# Editing an antibody against a Thermotoga DUF2007 protein

The binder covers two neighboring helices, the edge of a strand and the C-terminal tail of a DUF2007 domain-containing protein from an unclassified Thermotoga. This surface mixes hydrophobic side chains with lysines and acidic residues.

Target sequence: MGWKVLIETDKVKAAFIESMLRNEGIPFVEKSTNMTPVIFGSGGSVKILVPEDKLEEAKKILEEGIKDD

Starting antibody Fv: VH: QVQLQQPGAELVKPGASVKLSCKASGYTFTNYVINWVKQRPGQGLEWIGNVLPIFGLTNYNEKFKNKATLTVDTSSSTAYMQLSSLTSDDSAFYYCVRSGKSGQWYWGQGTLVTVSA VL: EIVMTQAAPSVPVTPGESVSISCRSSKSLVSFNGVQRLNWFLQRPGQSPQLLIYRVSNRASGVPDRFSGSGSETAFTLRTSRVEAEDVGVYYCMQTAQLEHTFGSGTKLELK

Predicted starting complex, target first:
């Protein structure tokens, strides 16, 4: 079973996304890029990977998890 | 009030590219999905794709993935769609449309793209 | 992808008549969270489309209560009682259950 990158983002947003995936029971793996660029404008970035057969569901969760008016 | 401002028309030549703009106001731009929809005159609606600005996440109708490129500029609250390698089949109205978690949909007025030699 | 079928390309009506417009999906529209994401839009002549109904049966703000939506899984209906002249236009269903959204082909409501 293959794993696909769902998103690459900062650690704060990643934690929020991982909470949403956990609540929906979608497995995920976080990979640090460890290639932190300049000191300003970076807190490090991470990739969130999900199983290939869960990728569309995971993307829909992200779309539906954004705030309402 | 939610508003999506689009230019009224674009006249372009075959083989060229055009970049259509959609300036959003009246809401927090990064919190909502922007969709793009094609409508040839007198014909039905085709969903092209969307973008979720806060993450830069895009999804495309497979038919349009080699035709359209969706981007955003969060600093100006503007979404863009670039159409490449234009042919007469690309002559149509193109709408930007905001959607979100609540299921509400707000349409721009559309841009009429005319591809003419 | 999910194909949305509106079998009737047009429906001629007399003002005051009740009318139903059908939409079928090639797959179930039940999302991972149990919600069915089927919308109805009306496009009046010369205008952008406007939302009428979302999530099968919820009327959008400002939409008259003569419009109602119903259906489940793969079969959906928009109903309007007492058709008025302002109801003339093309009605589209649309699914957003998948990331690749799709519209129905449209049903034109026209006065006889």

All structures and binding changes here are computer predictions, not laboratory measurements. Numbering runs sequentially along each chain. Binder residues are marked VH or VL, and unmarked residues belong to the target. Each candidate is built on and compared with the baseline, the best design so far.

## VH F55M + VL F32D

What happens when phenylalanines in CDR-H2 and CDR-L1 become methionine and aspartate?

Result: Predicted binding is reduced. In the baseline, VH F55 rests on I7, K13, I17 and I66, and VL F32 on E57, K60 and I61. The candidate has no reliable pose. Losing aromatic packing or adding an acid near E57 could each hurt, but the edits cannot be separated.

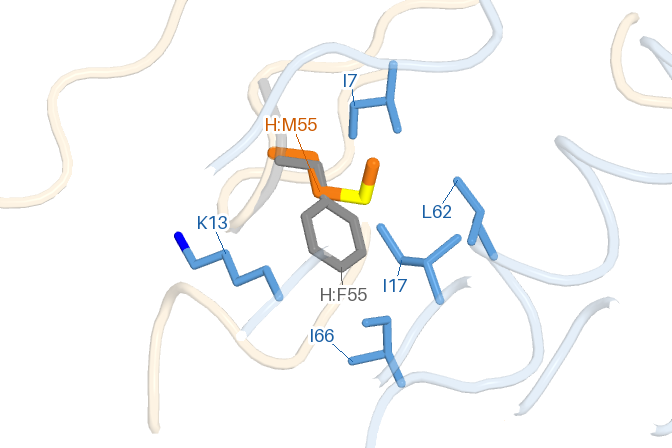
VH F55M laid onto the baseline pose near I7, K13, I17, L62 and I66, with the old side chain gray, the new one orange and target residues blue. These views use one predicted model apiece and draw its polar contacts as dashes; the text goes by what most predictions agree on, which may be fewer bonds.

## VL R37N

How does a neutral asparagine compare with this CDR-L1 arginine?

Result: Predicted binding is essentially unchanged, so the baseline stays. The arginine forms a salt bridge with E64 but sits near the like-charged K60. Asparagine only grazes E64, and the VH N50 hydrogen bond to E63 disappears. Relief from repulsion may offset these losses.

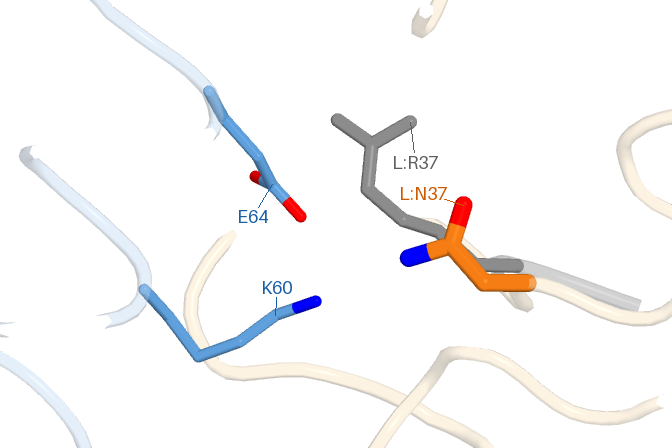
VL R37N with target K60 and E64.

## VH I54V

What does removing one carbon from this CDR-H2 side chain do?

Result: It leaves predicted binding about the same, and the edit is not kept. Valine preserves both the backbone hydrogen bond to K13 and the packing on I66, while VH N31 picks up K67. Either branched side chain seems adequate.

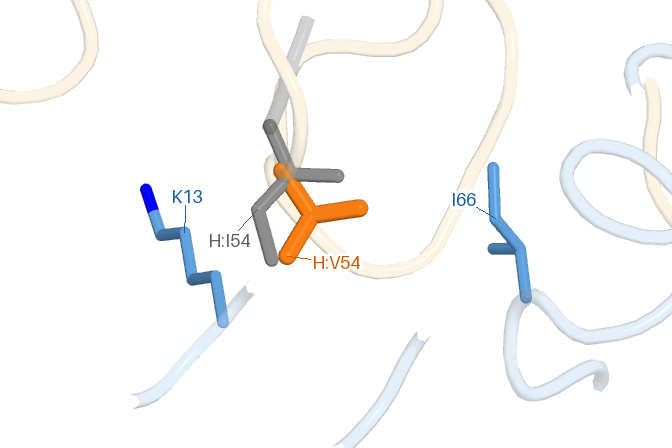
VH I54V with target K13 and I66.

## VH F55M + VH K101S

How does the CDR-H2 methionine fare alongside a serine in CDR-H3?

Result: The pair reduces predicted binding. Besides the ring at VH 55, it removes a lysine that lies against E64 and hydrogen-bonds to D68 through its backbone. No dependable pose emerges. Both candidates containing VH F55M fall behind, which casts suspicion on that edit without isolating it.

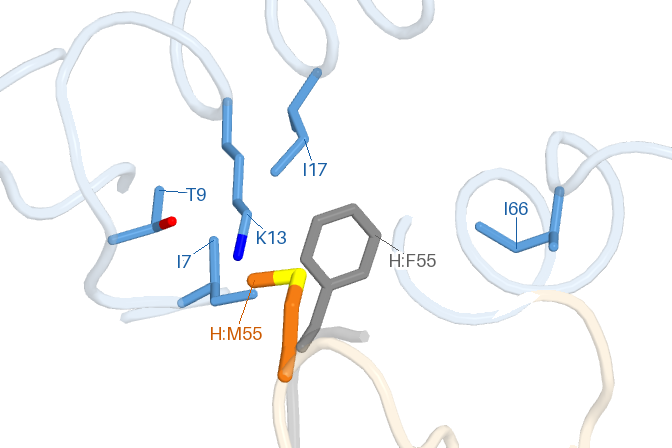
VH F55M laid onto the baseline pose near target I7, T9, K13, I17 and I66.

## VH N59G

What follows when this CDR-H2 position gives up its side chain?

Result: Predicted binding is reduced, and the candidate's placement is uncertain. The asparagine only brushes K59, so direct contact explains little. Glycine may loosen the structure supporting the loop.

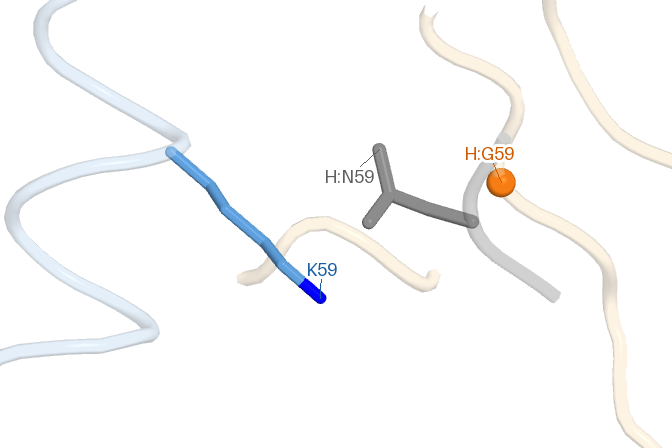
VH N59G with target K59.

## VL N33L

How does leucine compare with the similarly sized asparagine in CDR-L1?

Result: Leucine reduces predicted binding. VL N33 hydrogen-bonds to E64, which a hydrocarbon side chain cannot do. The candidate's pose is unresolved, but leaving that carboxylate short of a polar partner is a plausible cost.

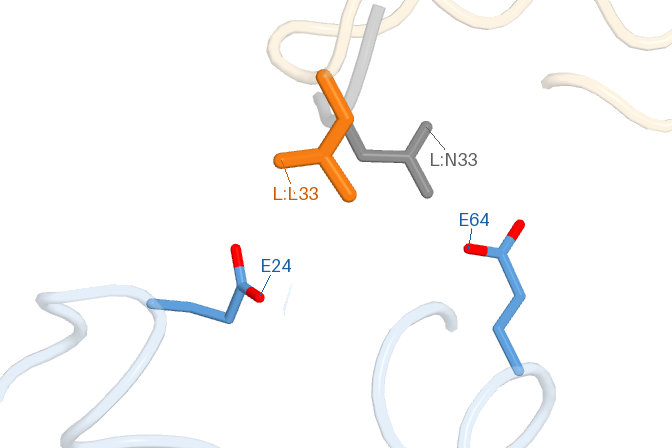
VL N33L laid onto the baseline pose near target E24 and E64.

## VH Q104L + VL F32Y

What comes of a leucine in CDR-H3 together with a hydroxyl on the CDR-L1 ring?

Result: Predicted binding is improved, and both edits enter the baseline. VH Q104 has no steady contact, whereas leucine lies against D69. VL Y32 keeps the ring's contacts with E57, K60 and I61, extends to E24 and E64, and hydrogen-bonds to E64. The VH K101 backbone also switches its hydrogen bond from D68 to E64. Tyrosine seems well suited to a patch that is both hydrophobic and acidic, but neither edit can claim the gain alone.

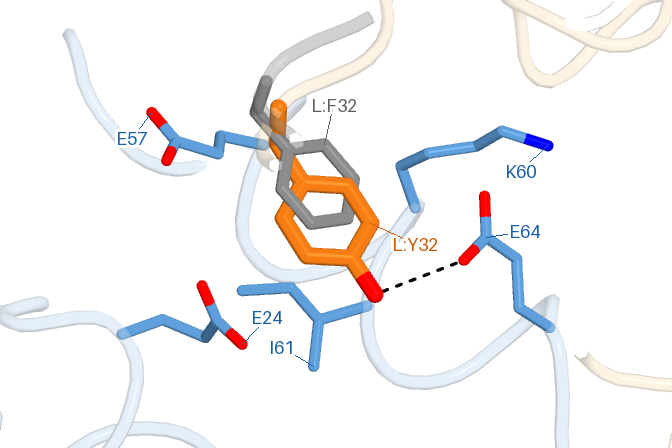
VL F32Y with target E24, E57, K60, I61 and E64.

## VL S31D

What is the effect of a negative charge at this CDR-L1 position?

Result: The edit reduces predicted binding. Serine lightly touches K60 and E64, and the aspartate version cannot be placed with confidence. Repulsion from E64 may outweigh any attraction to K60.

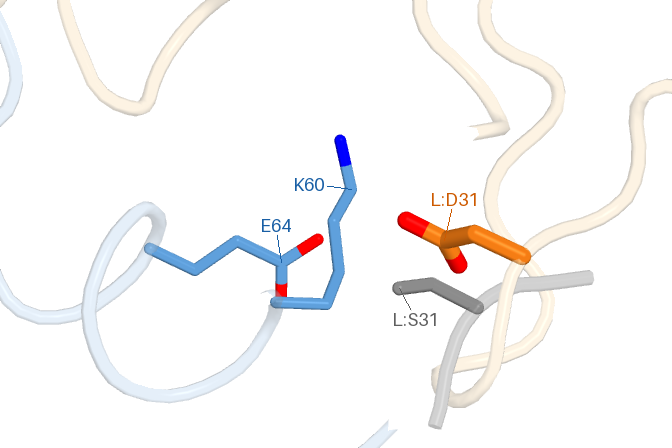
VL S31D with target K60 and E64.

## VH Y32E

How does glutamate fare in place of the CDR-H1 tyrosine?

Result: Predicted binding is sharply reduced. The tyrosine lies against K67 and hydrogen-bonds to the D68 backbone. No trustworthy pose remains with glutamate, which probably both forfeits the ring's packing and repels the acidic D68 and D69.

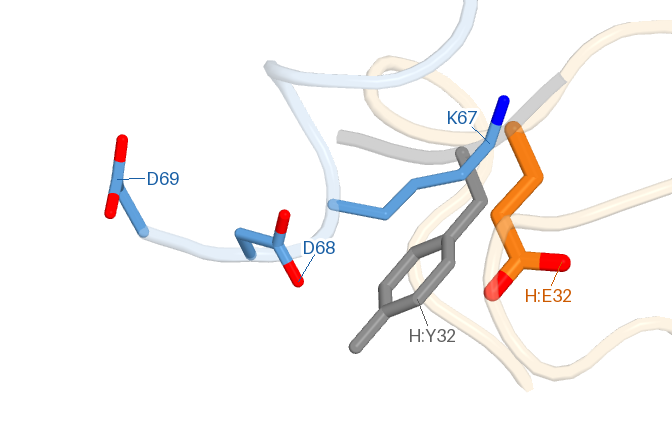
VH Y32E with target K67, D68 and D69.

## VH I54P + VL L99F

What do a proline in CDR-H2 and a phenylalanine in CDR-L3 do together?

Result: Together they reduce predicted binding. Proline still meets I66, but the backbone hydrogen bond to K13 is gone. VL F99 keeps E56 and K59 and gains a backbone hydrogen bond to E56, while losing leucine's contacts with K60 and E63. Elsewhere, VH N59 gains a hydrogen bond to K59 and VH N50 loses its bond to E63. Either edit could be responsible.

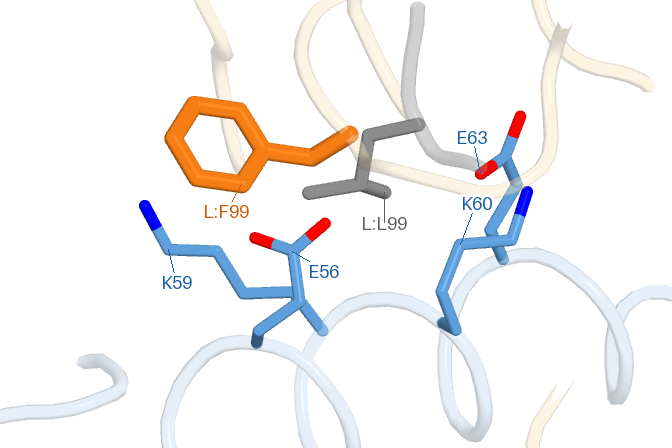
VL L99F with target E56, K59, K60 and E63.

## VH G100N

What happens when this CDR-H3 glycine acquires an amide side chain?

Result: Predicted binding is improved, and VH G100N is carried forward. Glycine only skims E64 and K67. Asparagine settles against D68 and D69 and hydrogen-bonds to D69, as VH Y106 now does too. A neutral hydrogen-bond donor appears to suit the acidic tail.

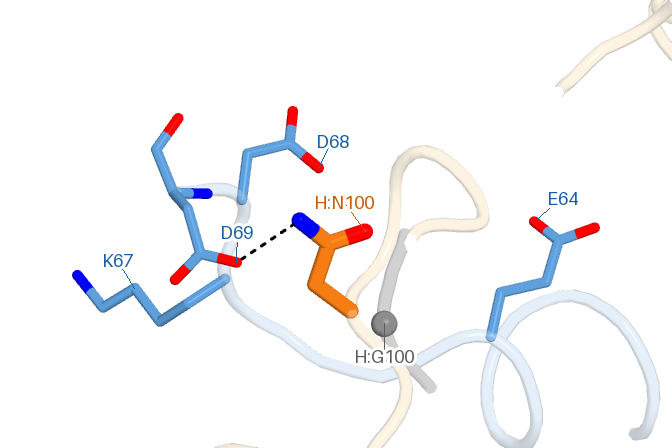
VH G100N with target E64, K67, D68 and D69.

## VH V33R + VH I54L

How does the design respond to arginine in CDR-H1 and leucine in CDR-H2?

Result: There is a large reduction in predicted binding. VH V33 grazes E63, E64 and G65, while arginine presses against E63 without forming a salt bridge. VH L54 loses the backbone hydrogen bond to K13 and makes only glancing contact with K13 and F16. The VH N50 bond to E63 also goes. Crowding by arginine or leucine's different branching might be the cause.

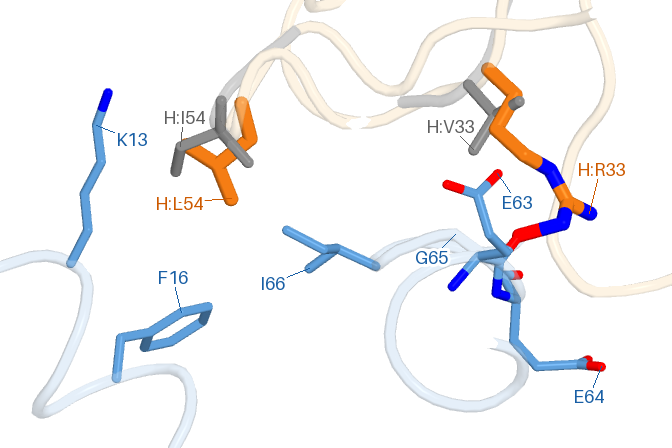
VH V33R + VH I54L with target K13, F16, E63, E64, G65 and I66.

## VH Y32N

What does a small, neutral amide do in place of the CDR-H1 ring?

Result: Asparagine reduces predicted binding. It hardly reaches D69 and gives up tyrosine's contacts with K67 and the D68 backbone. Despite new backbone hydrogen bonds nearby, D69 loses its salt bridge with VH R98 and its hydrogen bond with VH N100. The ring may help position the tail for those partners.

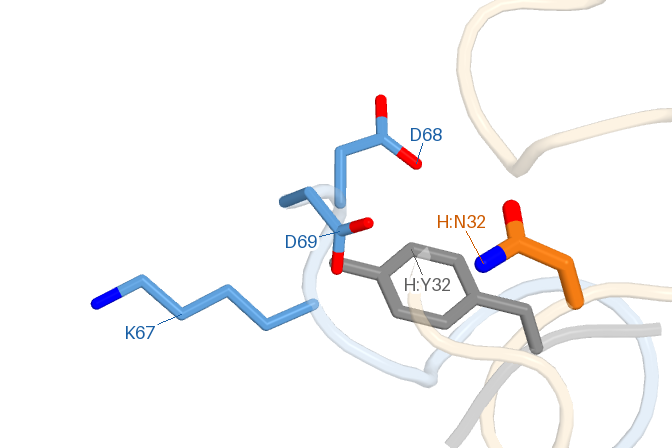
VH Y32N with target K67, D68 and D69.

## VH L52V

How does a shorter hydrophobic side chain perform at this CDR-H2 position?

Result: Valine improves predicted binding and joins the baseline. Leucine rests on G65, whereas valine rests on E63, and VH Y32 gains a hydrogen bond to D69. The smaller residue may let the helix end and tail seat better.

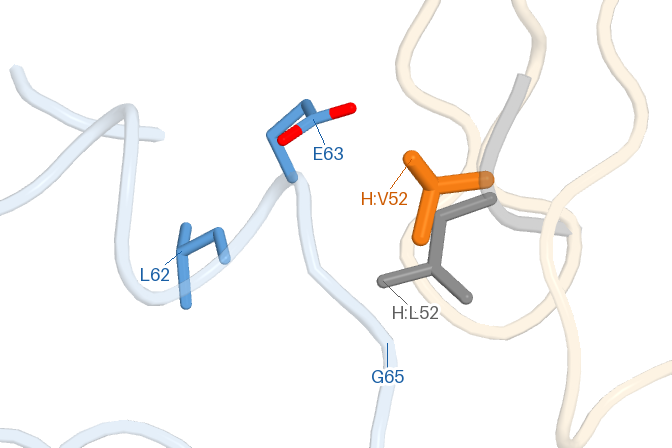
VH L52V with target L62, E63 and G65.

## VH Y32N + VL L29V

What happens when the CDR-H1 asparagine is paired with a valine in CDR-L1?

Result: Predicted binding is reduced. VH N32 merely brushes I66, K67 and D69, without tyrosine's hydrogen bonds to D68 and D69. VH N31 and VH F55 lose I66, although VH V52 gains it. Neither residue at VL 29 steadily touches the target, so the missing tyrosine is the likelier cause, consistent with its earlier replacement alone.

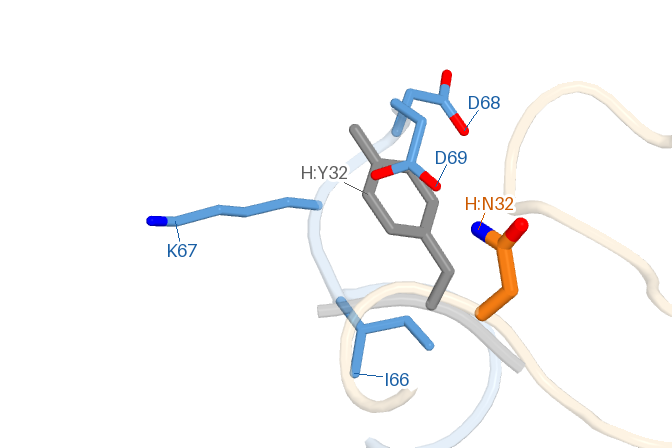
VH Y32N with target I66, K67, D68 and D69.

## VH P53V + VL H101Y

What follows from valine in CDR-H2 combined with tyrosine in CDR-L3?

Result: This pair greatly reduces predicted binding. VH 53 has no steady contact before or after. VL H101 hydrogen-bonds to E63, and tyrosine keeps that link, packs there and adds a bond to K60. At the tail, however, the VH R98 salt bridge to D69 and the VH S102 backbone bond to D68 vanish. Local gains may come at the expense of the wider fit.

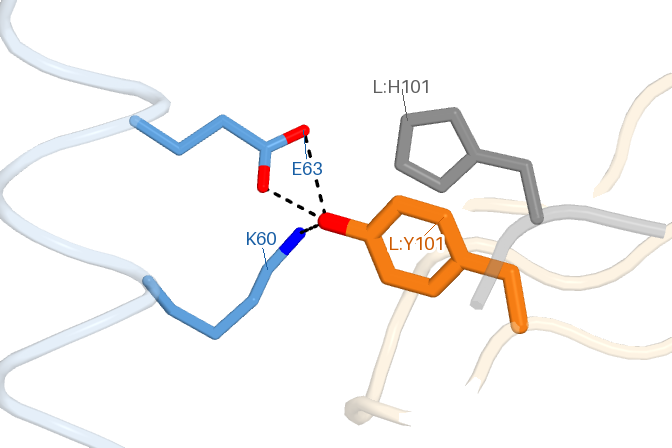
VL H101Y with target K60 and E63.

## VH Y32N + VL H101Y

How does the design fare with one tyrosine removed from CDR-H1 and another added to CDR-L3?

Result: Predicted binding is again strongly reduced. VH N32 trades tyrosine's contacts for a hydrogen bond to the K67 backbone, while VL Y101 bonds to K60 and E63. VH N100 loses its bond to D69, and VH K101 its backbone pairing with K67. Both edits may contribute to unsettling the tail.

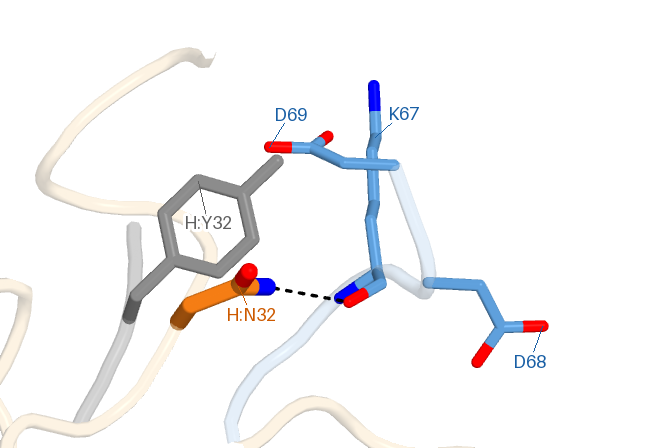
VH Y32N with target K67, D68 and D69.

## VL H101Y

What does the CDR-L3 tyrosine do by itself?

Result: Alone, it causes a large reduction in predicted binding, so it could account for much of the loss in both preceding pairs. A hydrogen bond to E63 survives, but VH R98 loses its salt bridge with D69 and VH N100 its packing on D68. All three candidates with this edit lose tail interactions, suggesting that the larger ring shifts how the target sits.

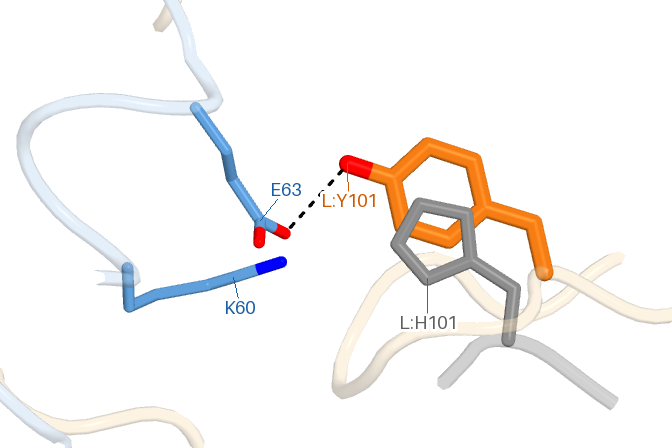
VL H101Y with target K60 and E63.

## The resulting design

The best design carries VH L52V + VH G100N + VH Q104L + VL F32Y. Its predicted binding is greatly improved over the start, and its modelled interface is moderately confident.

Final sequence: VH: QVQLQQPGAELVKPGASVKLSCKASGYTFTNYVINWVKQRPGQGLEWIGNVVPIFGLTNYNEKFKNKATLTVDTSSSTAYMQLSSLTSDDSAFYYCVRSNKSGLWYWGQGTLVTVSA VL: EIVMTQAAPSVPVTPGESVSISCRSSKSLVSYNGVQRLNWFLQRPGQSPQLLIYRVSNRASGVPDRFSGSGSETAFTLRTSRVEAEDVGVYYCMQTAQLEHTFGSGTKLELK

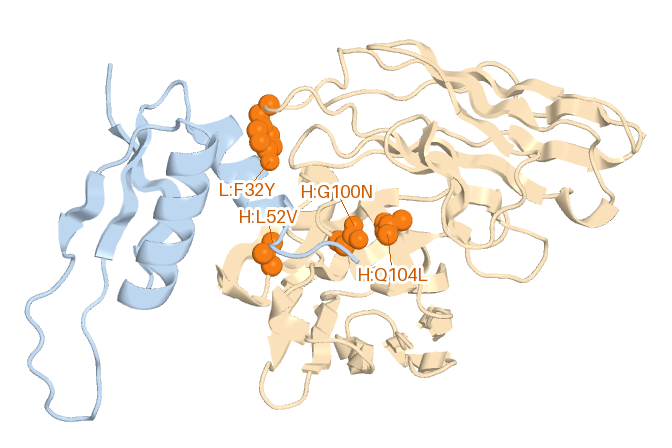
The whole final complex, with the target pale blue, the binder pale orange and side chains that differ from the start as orange spheres.

## What this target wants from a binder

At the tail, the predictions favor a ring and hydrogen-bond donors. VH Y32 packs on K67 and bonds to D68 and D69, supported by VH N100, VH S102 and the VH R98 salt bridge. VH L104 adds packing on D69.

On the hydrophobic patch, the favored design places VH F55 against F16, I17, M20, L62 and I66, with VH L57 covering I7 and L62. Isoleucine or valine at VH 54 preserves the backbone bond to K13, and valine is preferred over leucine at VH 52.

Along the C-terminal helix, it surrounds the glutamates with polar partners: VH N50 and VL H101 for E63, and VL Y32 for E64. VL L99 packs on K59, K60 and E63. The VL R37 salt bridge appears dispensable in the starting design.

The predictions disfavor acids at VH 32 and VL 31, asparagine at VH 32, leucine at VL 33, glycine at VH 59 and tyrosine at VL 101. Other unfavorable edits appear only in pairs, so their individual effects remain uncertain. An added contact is best judged by whether the rest of the interface, especially the hold on the tail, survives it.